Side-chain substitutions in an antibody Fv modelled against Listeria ferrous iron transport protein A

Target, ferrous iron transport protein A from Listeria: MSKQLNQAVIGEYVTITSLHITNPKLEKRLLSLGCKEGCEICIKQKGLFGGPCTFETKGQYISIRNCDACDIMVEVR

Starting antibody Fv: VH: EVKLHQSGAELVNPGASVKISCKAPGYTDTSRFFEWVKQRPGHGLEWIGEINSLVGKANYNEKFKDKATFTADTSSNTAYMQLSSLTSDDSAVYYCAKDLINYWGQGTTVTVSS VL: DIELTQSPSSMYASLGERVTITCKASQDIDENVNWFQQKPGKSPKTLIYHADNLMDGVPSRFSGSGSGQDYSLIISSLEFEDMGIYYCLQFVTLPFTFGGGTKLELK

The predicted pose of the binder on its target:
Amino acid sequence: MSKQLNQAVIGEYVTITSLHITNPKLEKRLLSLGCKEGCEICIKQKGLFGGPCTFETKGQYISIRNCDACDIMVEVR
Amino acid sequence: EVKLHQSGAELVNPGASVKISCKAPGYTDTSRFFEWVKQRPGHGLEWIGEINSLVGKANYNEKFKDKATFTADTSSNTAYMQLSSLTSDDSAVYYCAKDLINYWGQGTTVTVSS
Amino acid sequence: DIELTQSPSSMYASLGERVTITCKASQDIDENVNWFQQKPGKSPKTLIYHADNLMDGVPSRFSGSGSGQDYSLIISSLEFEDMGIYYCLQFVTLPFTFGGGTKLELK
């Protein structure tokens, strides 16, 4: 079942099911990595008390704010 | 806040191996990654690598891929780093860390005798 | 590998002074930067995570700033307990790398 990126469990690998990126810097970063729907990612850190979270894909670490996390939908496996 | 407890100091002969442990307290939704860091006088801090204790997958700094081996025991929330074929260059303080290096263990001093 | 260059490598400062320590990356690290303090004989202690977020329990005189390749750790009013070595770390790409450190000593 699809969920927002910030709802994923740290250490589980998840697959992006939907991207609607409004943050231009984040969009450029994801595009440069070839990271789109179907891309496998892993949450590496969730920020304390709703702070930014960090995920990894293809050896690159991307930190996002909670307002950007709803732009990325994922599912386990 | 997260207290990491490392195994004690080691004095070892050249060519030997040593295994350092790092125990974290168990918490629901706690970070599953253990990071390892080396500190020598004059060489600062070097990231050795990490292990995902949930799935057992490790990533190594290329410099250390033939030196260090990571394992983890999820039931005890403990990570291990084995250092092999020790030389004097391996004499250092070794730290474990968690949460993208936000919480640090107390360090383990390894001394390789000559 | 991404190089982090800290400046200065060492410095002396008086109690109550504003201290700025810089960390320059060889490429854009997207605010994926942590700052640590290490006192003699102790393990490092994290002060700032993600460029400008203060760790719980760290005095408010510490702050971080920066973007792109250029980051700073600021101590607004130096206190005696602030002596030690300060390090930055990038965690934007593997391998993670640390700056060379800045030794801060009181006059």
């Amino acid at each position: 079942m699809s969920k927002q990126l910030n709802q994923a469990v740290i250490g589980e690998y998840v697959t992006i099911t939907s991207l609607h990126i409004t943050n231009p810097k984040l969009e450029k970063r994801l595009l440069s990595l070839g990271c789109k729907e179907g891309c496998e990612i892993c949450i590496k850190q969730k920020g304390l008390f709703g702070g930014p979270c960090t995920f990894e894909t293809k050896g690159q670490y991307i930190s996002i704010r909670n307002c950007d996390a709803c732009d990325i939908m994922v599912e386990v496996r | 806040e997260v207290k990491l407890h490392q195994s004690g100091a080691e004095l070892v002969n050249p060519g030997a191996s040593v295994k350092i442990s790092c125990k974290a307290p168990g918490y629901t939704d706690t970070s599953r990654f253990f990071e390892w860091v080396k500190q020598r006088p004059g060489h600062g801090l070097e990231w050795i690598g990490e292990i995902n204790s949930l799935v057992g997958k490790a990533n190594y700094n290329e410099k250390f891929k033939d030196k260090a081996t990571f394992t983890a025991d999820t039931s005890s929330n403990t990570a291990y780093m084995q250092l092999s074929s020790l030389t004097s260059d391996d004499s250092a303080v070794y730290y474990c860390a968690k949460d993208l290096i936000n919480y640090w263990g107390q360090g383990t001093t390894v001394t390789v005798s000559s | 590998d991404i190089e982090l260059t800290q400046s200065p490598s060492s410095m002396y400062a008086s109690l109550g002074e504003r201290v700025t320590i810089t960390c320059k990356a060889s490429q854009d690290i997207d605010e994926n930067v942590n700052w640590f303090q290490q006192k003699p004989g102790k393990s490092p202690k994290t002060l700032i995570y993600h460029a400008d977020n203060l760790m719980d329990g760290v005095p408010s005189r510490f702050s971080g700033s920066g973007s792109g390749q250029d980051y700073s750790l600021i101590i607004s009013s130096l206190e005696f307990e602030d002596m030690g070595i300060y390090y930055c770390l990038q965690f934007v790409t593997l391998p993670f790398t640390f700056g060379g450190g800045t030794k801060l000593e009181l006059k």

The site spans a face of strands and loops bearing Lys44, Gln45, Tyr61 and Ser63, flanked by Ile10 and Gly11 and by the helical residues Lys25 and Arg29. Antibody residues carry H: or L: for the heavy or light chain and are numbered sequentially along each, while target residues have no prefix. All structures are computed, and every binding outcome is a prediction from the modelled interface rather than a measurement. Each variant is compared with the parent sequence, the best design up to that point.

Variant 1 changes L: aspartate 30 to threonine and L: valine 92 to threonine, and is likely an improvement. Position 30, in CDR-L1, gives up salt bridges with Lys25 and Arg29, while position 92, in CDR-L3, keeps its main-chain hydrogen bond with Tyr61. These contacts do not explain the gain, although in subsequent models L:Thr92 also hydrogen bonds to Arg29. This variant becomes the parent sequence.

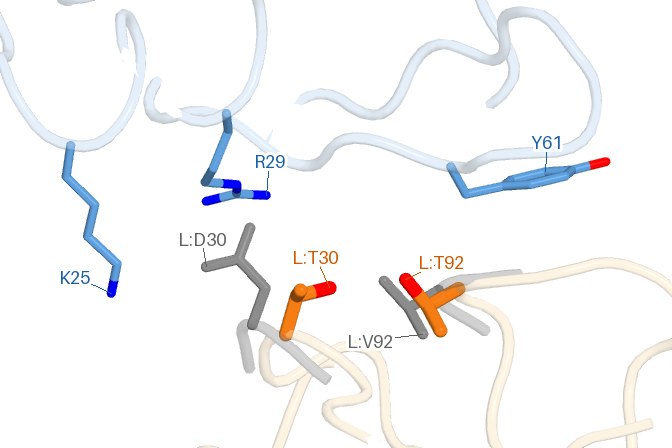
L: aspartate 30 to threonine and L: valine 92 to threonine near Lys25, Arg29 and Tyr61, with old side chains gray, new ones orange and target residues blue. Throughout, dashed lines are the polar contacts of just the one model drawn; the description keeps to bonds found in a majority of the models.

Variant 2 combines H: phenylalanine 33 to aspartate, L: asparagine 53 to leucine and L: threonine 93 to serine, and the predicted effect is favorable for binding. In CDR-H1, H:Asp33 trades the ring's packing on Ile10 and Gly11 for a salt bridge with Lys44, which H:Glu50 loses. L:Leu53 gives CDR-L2 a new nonpolar contact with Pro52, and L:Ser93 retains the hydrogen bond to Gln60. Covering the proline may help, but no substitution is isolated. All three are carried forward.

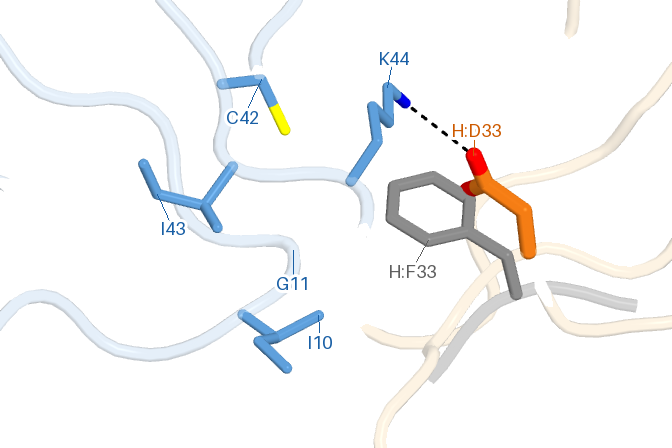
H: phenylalanine 33 to aspartate beside Ile10, Gly11 and Lys44.

Variant 3, with H: aspartate 33 to threonine and L: phenylalanine 96 to glycine, is predicted to weaken binding greatly. The salt bridge with Lys44 becomes a hydrogen bond, and removing the CDR-L3 ring ends its packing on Tyr61. L:His50 also loses its bond to Gln45. An unpaired lysine charge and a gap beside the tyrosine are both plausible costs, and the parent sequence stays.

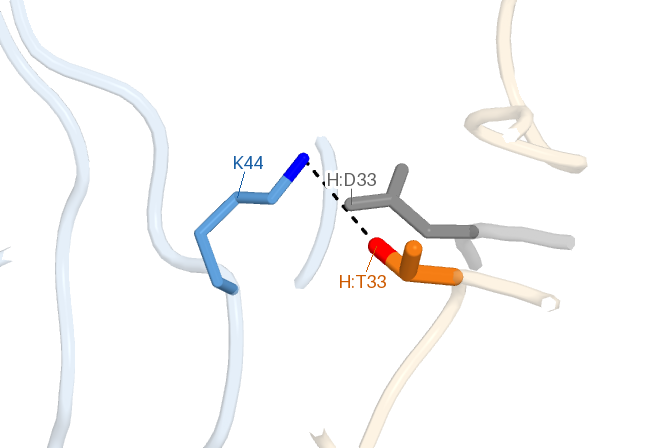
H: aspartate 33 to threonine beside Lys44.

Computationally, variant 4, carrying H: asparagine 52 to aspartate and H: asparagine 102 to arginine, binds less favorably than the parent sequence. H:Asn52 in CDR-H2 hydrogen bonds to the Gly11 backbone. Aspartate, which lacks the amide donor, does not, and neighboring packing on Gly11 and Tyr13 also disappears. Position 102 only grazes Gln45 in either form. A new salt bridge from L:Asp52 to Arg65 apparently fails to compensate, and neither substitution is kept.

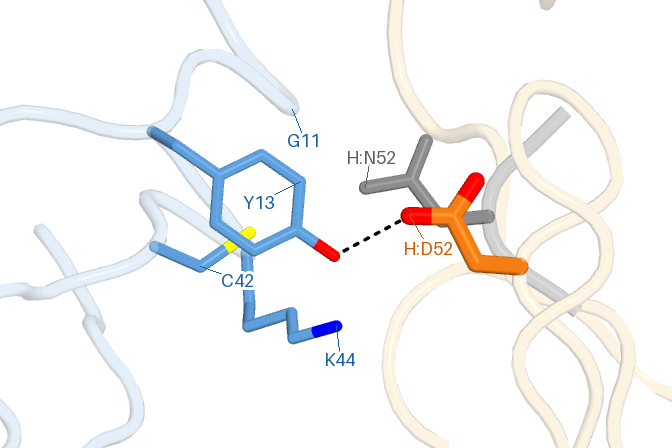
H: asparagine 52 to aspartate near Gly11 and Tyr13.

With H: serine 31 to tyrosine, H: lysine 57 to glycine and L: threonine 92 to tryptophan, variant 5 is expected to hold the target much more loosely. H:Tyr31 reaches Val9, and L:Trp92 packs along Gln60, Tyr61 and Ile62 while hydrogen bonding to Gln60. However, the threonine's bond to Arg29 is lost, H:Gly57 cannot pack on Tyr13 as lysine does, and heavy-chain packing on Gly11 recedes. The added aromatic surface seems not to offset these losses, so the variant is dropped.

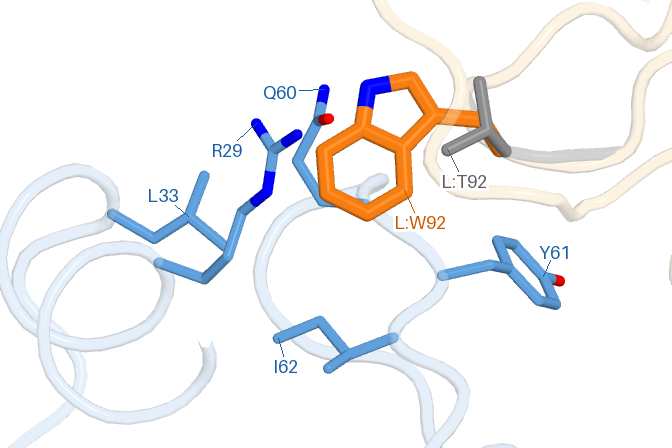
L: threonine 92 to tryptophan among Arg29, Gln60, Tyr61 and Ile62.

Variant 6 changes L: phenylalanine 91 to lysine and L: threonine 92 to lysine, which sharply weakens modelled binding. Position 91 has little target contact before or after. L:Lys92 keeps the main-chain bond with Tyr61 but not the bond to Arg29, and the links from L:Asn32 to Tyr61 and L:His50 to Gln45 break. Positive charge near Arg29 is probably unwelcome, and losing the ring may unsettle the loop. The parent sequence is retained.

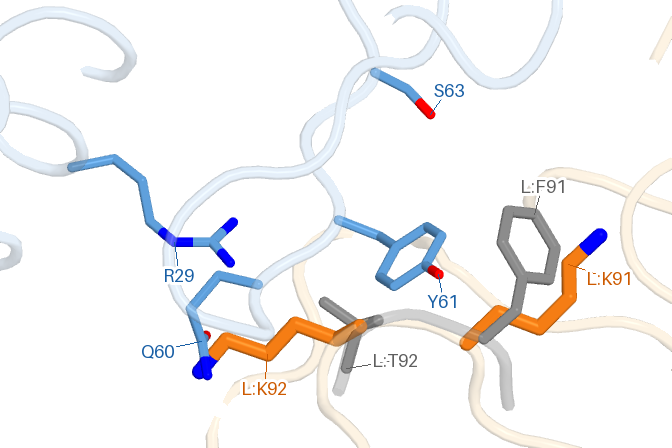
L: phenylalanine 91 to lysine and L: threonine 92 to lysine near Arg29, Tyr61 and Ser63.

Variant 7 introduces H: aspartate 33 to tyrosine, L: leucine 94 to isoleucine and L: phenylalanine 96 to tyrosine, and is likely a major setback. H:Tyr33 packs on Cys42 and Lys44, and that lysine gains salt bridges with H:Glu35 and H:Glu50 and a hydrogen bond from L:Tyr96. Meanwhile, L:Ile94 loses the leucine's packing and main-chain bond at Gly59, L:Ser93 releases Gln60, and H:Leu100 leaves Tyr61. Richer pairing at Lys44 appears unable to replace the grip on this segment. Nothing is carried forward.

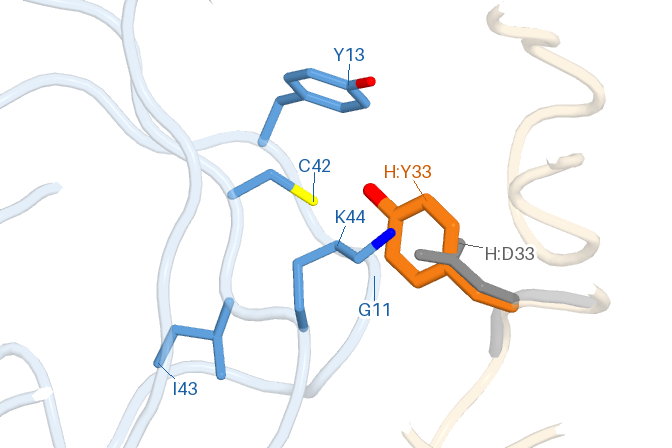
H: aspartate 33 to tyrosine beside Cys42 and Lys44.

Variant 8 pairs H: aspartate 33 to tyrosine with L: asparagine 32 to leucine, and the computed effect is unfavorable for binding. The tyrosine covers Ile10, Gly11 and Lys44, and H:Glu50 takes over the salt bridge. In CDR-L1, leucine packs on Tyr61 but cannot reproduce the asparagine's hydrogen bonds to the Tyr61 backbone and Ser63. Leaving those polar groups without their partner may account for the decline, though the tyrosine could contribute. The parent sequence stands.

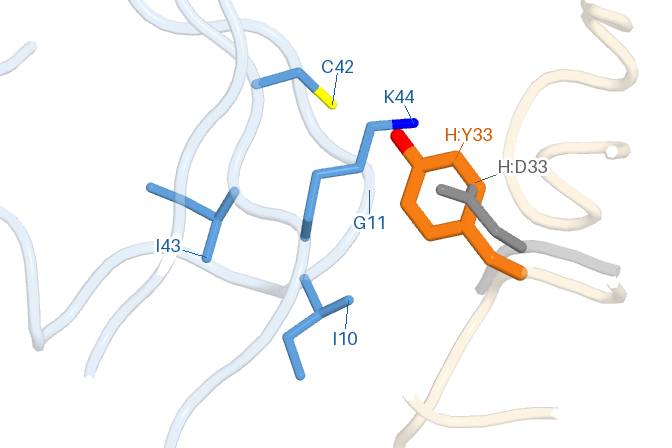
H: aspartate 33 to tyrosine beside Ile10, Gly11 and Lys44.

Variant 9, with H: aspartate 33 to isoleucine and L: serine 93 to glutamate, is predicted to strengthen binding. H:Ile33 packs on Lys44 while H:Glu50 resumes the salt bridge, and L:Glu93 preserves the hydrogen bond to Gln60. H:Asn52 gains packing on Gly11 and L:Tyr49 on Pro52, although H:Arg32 withdraws from Ile10 and Gly11. A compact nonpolar side chain may suit the lysine's hydrocarbon stem when a neighbor pairs with its charge, but the glutamate may share the credit. This becomes the parent sequence.

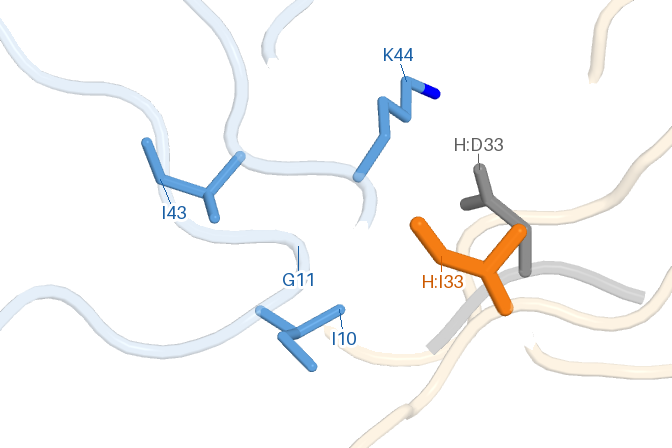
H: aspartate 33 to isoleucine beside Ile10, Gly11 and Lys44.

Computationally, variant 10, carrying H: threonine 30 to histidine, H: leucine 100 to proline and L: phenylalanine 96 to tyrosine, binds far less favorably. No reliable pose emerges, so its contacts are unknown. In the parent sequence, H:Thr30 only brushes Ile10, whereas H:Leu100 in CDR-H3 rests on Gln45, Thr54 and Tyr61, and L:Phe96 also meets Tyr61. Proline would shorten the leucine's reach and constrain the loop. The variant is discarded.

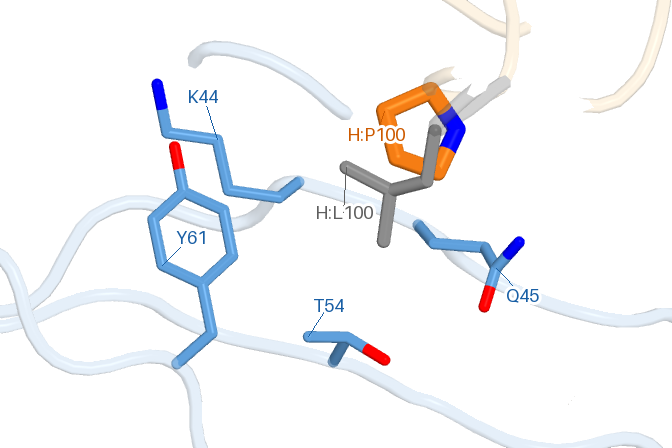
H: leucine 100 to proline, laid onto the earlier design's pose, near Gln45, Thr54 and Tyr61.

With H: leucine 54 to asparagine, H: leucine 100 to phenylalanine and L: leucine 94 to methionine, variant 11 is expected to lose much of its hold. The model cannot place it with confidence. The three leucines cover, respectively, Gly11 and Glu12, the patch around Thr54, and Gly59 and Tyr61. Altering their polarity, bulk and shape together may spoil the fit, and all three leucines stay.

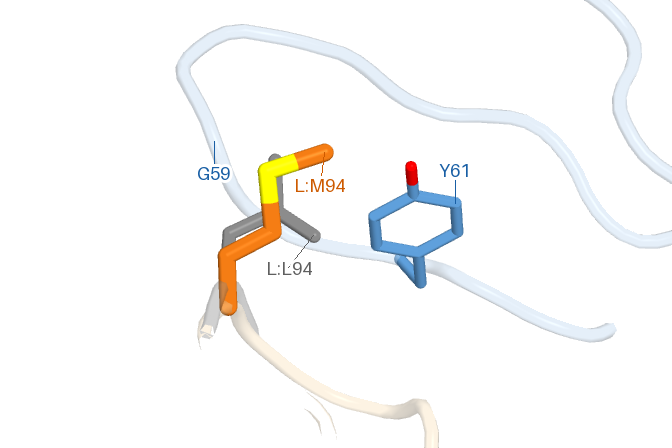
L: leucine 94 to methionine near Gly59 and Tyr61.

Variant 12 changes H: isoleucine 33 to phenylalanine and L: asparagine 32 to tyrosine, which greatly weakens predicted binding. Its pose is uncertain. Phenylalanine is accommodated at position 33 in the starting design, so suspicion falls more on the tyrosine, a bulky replacement for the amide that bonds to Tyr61 and Ser63. Neither is adopted.

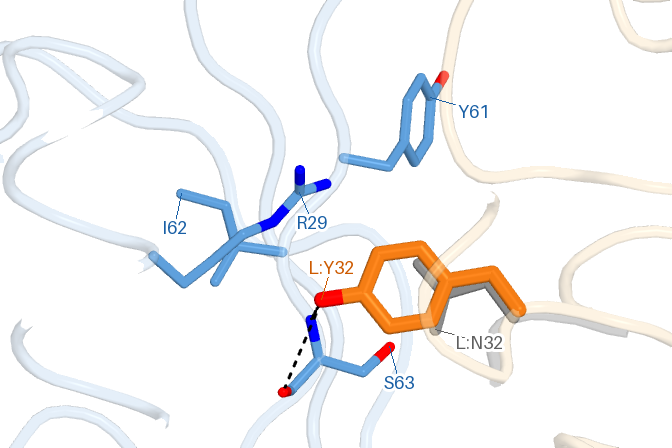
L: asparagine 32 to tyrosine near Tyr61 and Ser63.

Variant 13, with H: glutamate 50 to threonine and H: asparagine 52 to tyrosine, is likely a severe setback. Again no dependable complex is obtained. Threonine lacks the charge and length with which H:Glu50 engages Lys44 and Tyr61, and tyrosine may be too large for the asparagine's place against Gly11. The parent sequence is unchanged.

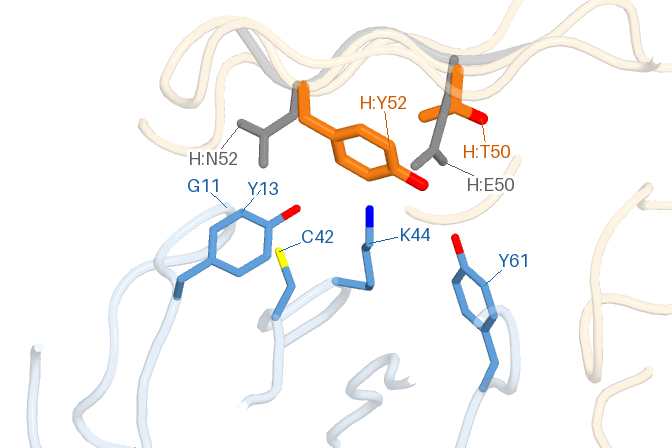
H: glutamate 50 to threonine and H: asparagine 52 to tyrosine, laid onto the earlier design's pose, near Gly11, Lys44 and Tyr61.

Variant 14 combines H: leucine 100 to proline with L: leucine 94 to isoleucine, and the computed effect is strongly unfavorable. The binding geometry is unresolved. Both leucines pack on Tyr61 in the parent sequence, and each substitution has already appeared in a poor variant, so either could be responsible. Both are set aside.

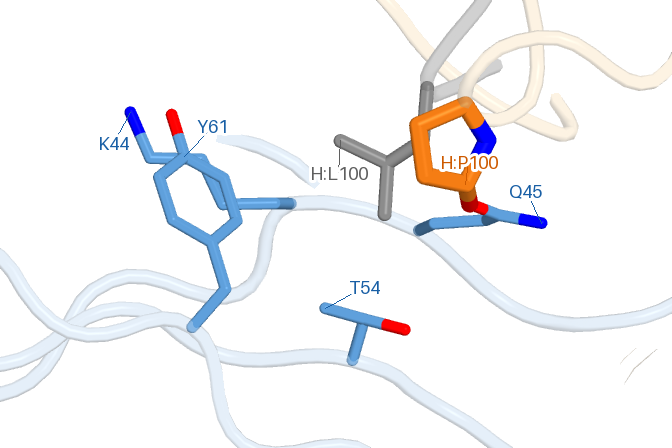
H: leucine 100 to proline near Gln45, Thr54 and Tyr61.

Variant 15, with L: asparagine 32 to valine, L: valine 33 to leucine and L: glutamate 93 to threonine, is predicted to weaken binding substantially. L:Val32 makes only glancing contact with Tyr61 and Ser63 in place of hydrogen bonds. Position 33 stays off the target, and L:Thr93 still bonds to Gln60. L:His50 loses its bonds to Gln45 and Arg65, and L:Thr92 its main-chain bond to Arg29, suggesting that the asparagine helps seat the light chain. The variant is not retained.

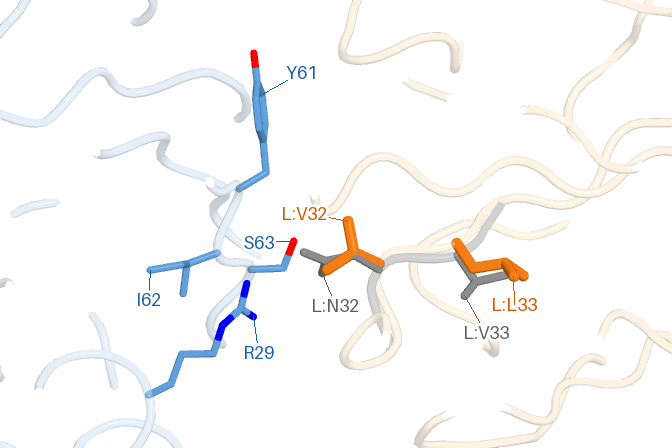
L: asparagine 32 to valine and L: valine 33 to leucine near Arg29, Tyr61 and Ser63.

The best design overall is variant 9, which carries H:Ile33, L:Thr30, L:Leu53, L:Thr92 and L:Glu93. It has a confidently modelled interface and is predicted to bind far better than the starting design.

Final antibody Fv: VH: EVKLHQSGAELVNPGASVKISCKAPGYTDTSRIFEWVKQRPGHGLEWIGEINSLVGKANYNEKFKDKATFTADTSSNTAYMQLSSLTSDDSAVYYCAKDLINYWGQGTTVTVSS VL: DIELTQSPSSMYASLGERVTITCKASQDITENVNWFQQKPGKSPKTLIYHADLLMDGVPSRFSGSGSGQDYSLIISSLEFEDMGIYYCLQFTELPFTFGGGTKLELK

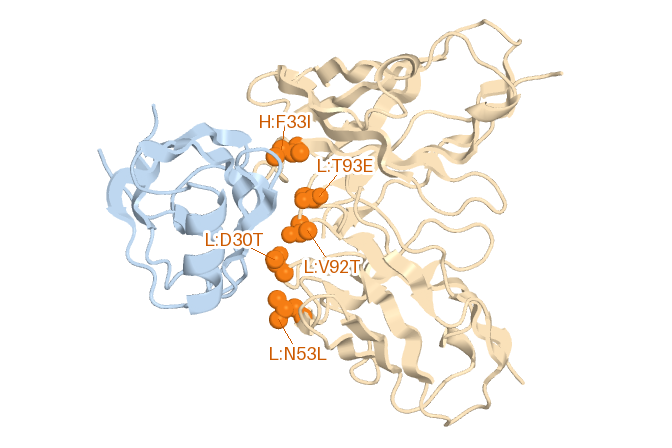
The whole final complex, with the target pale blue, the binder pale orange and side chains that differ from the start as orange spheres.

Because substitutions always come in groups, preferences at single positions remain inferences. The predictions favor enclosing Tyr61 with the nonpolar H:Leu100, L:Leu94 and L:Phe96, while L:Asn32 and the main chain of L:Thr92 hydrogen bond to its backbone. They favor an acidic partner for Lys44 at H:Glu50, with compact packing from H:Ile33, and a small amide against Gly11 at H:Asn52. H:Asp99 and L:His50 supply polar partners for Gln45. Toward the edges, the preferred design has threonines facing Arg29, leucine on Pro52 and a hydrogen-bonding residue at Gln60.

The predictions disfavor nonpolar or bulky replacements for L:Asn32, tryptophan or lysine in place of L:Thr92, and replacement of H:Asn52. Even conservative changes around Tyr61, such as leucine to isoleucine or phenylalanine to tyrosine, occur only in much poorer variants. Extra salt bridges or aromatic packing are not expected to help when they come at the cost of these closely fitted contacts.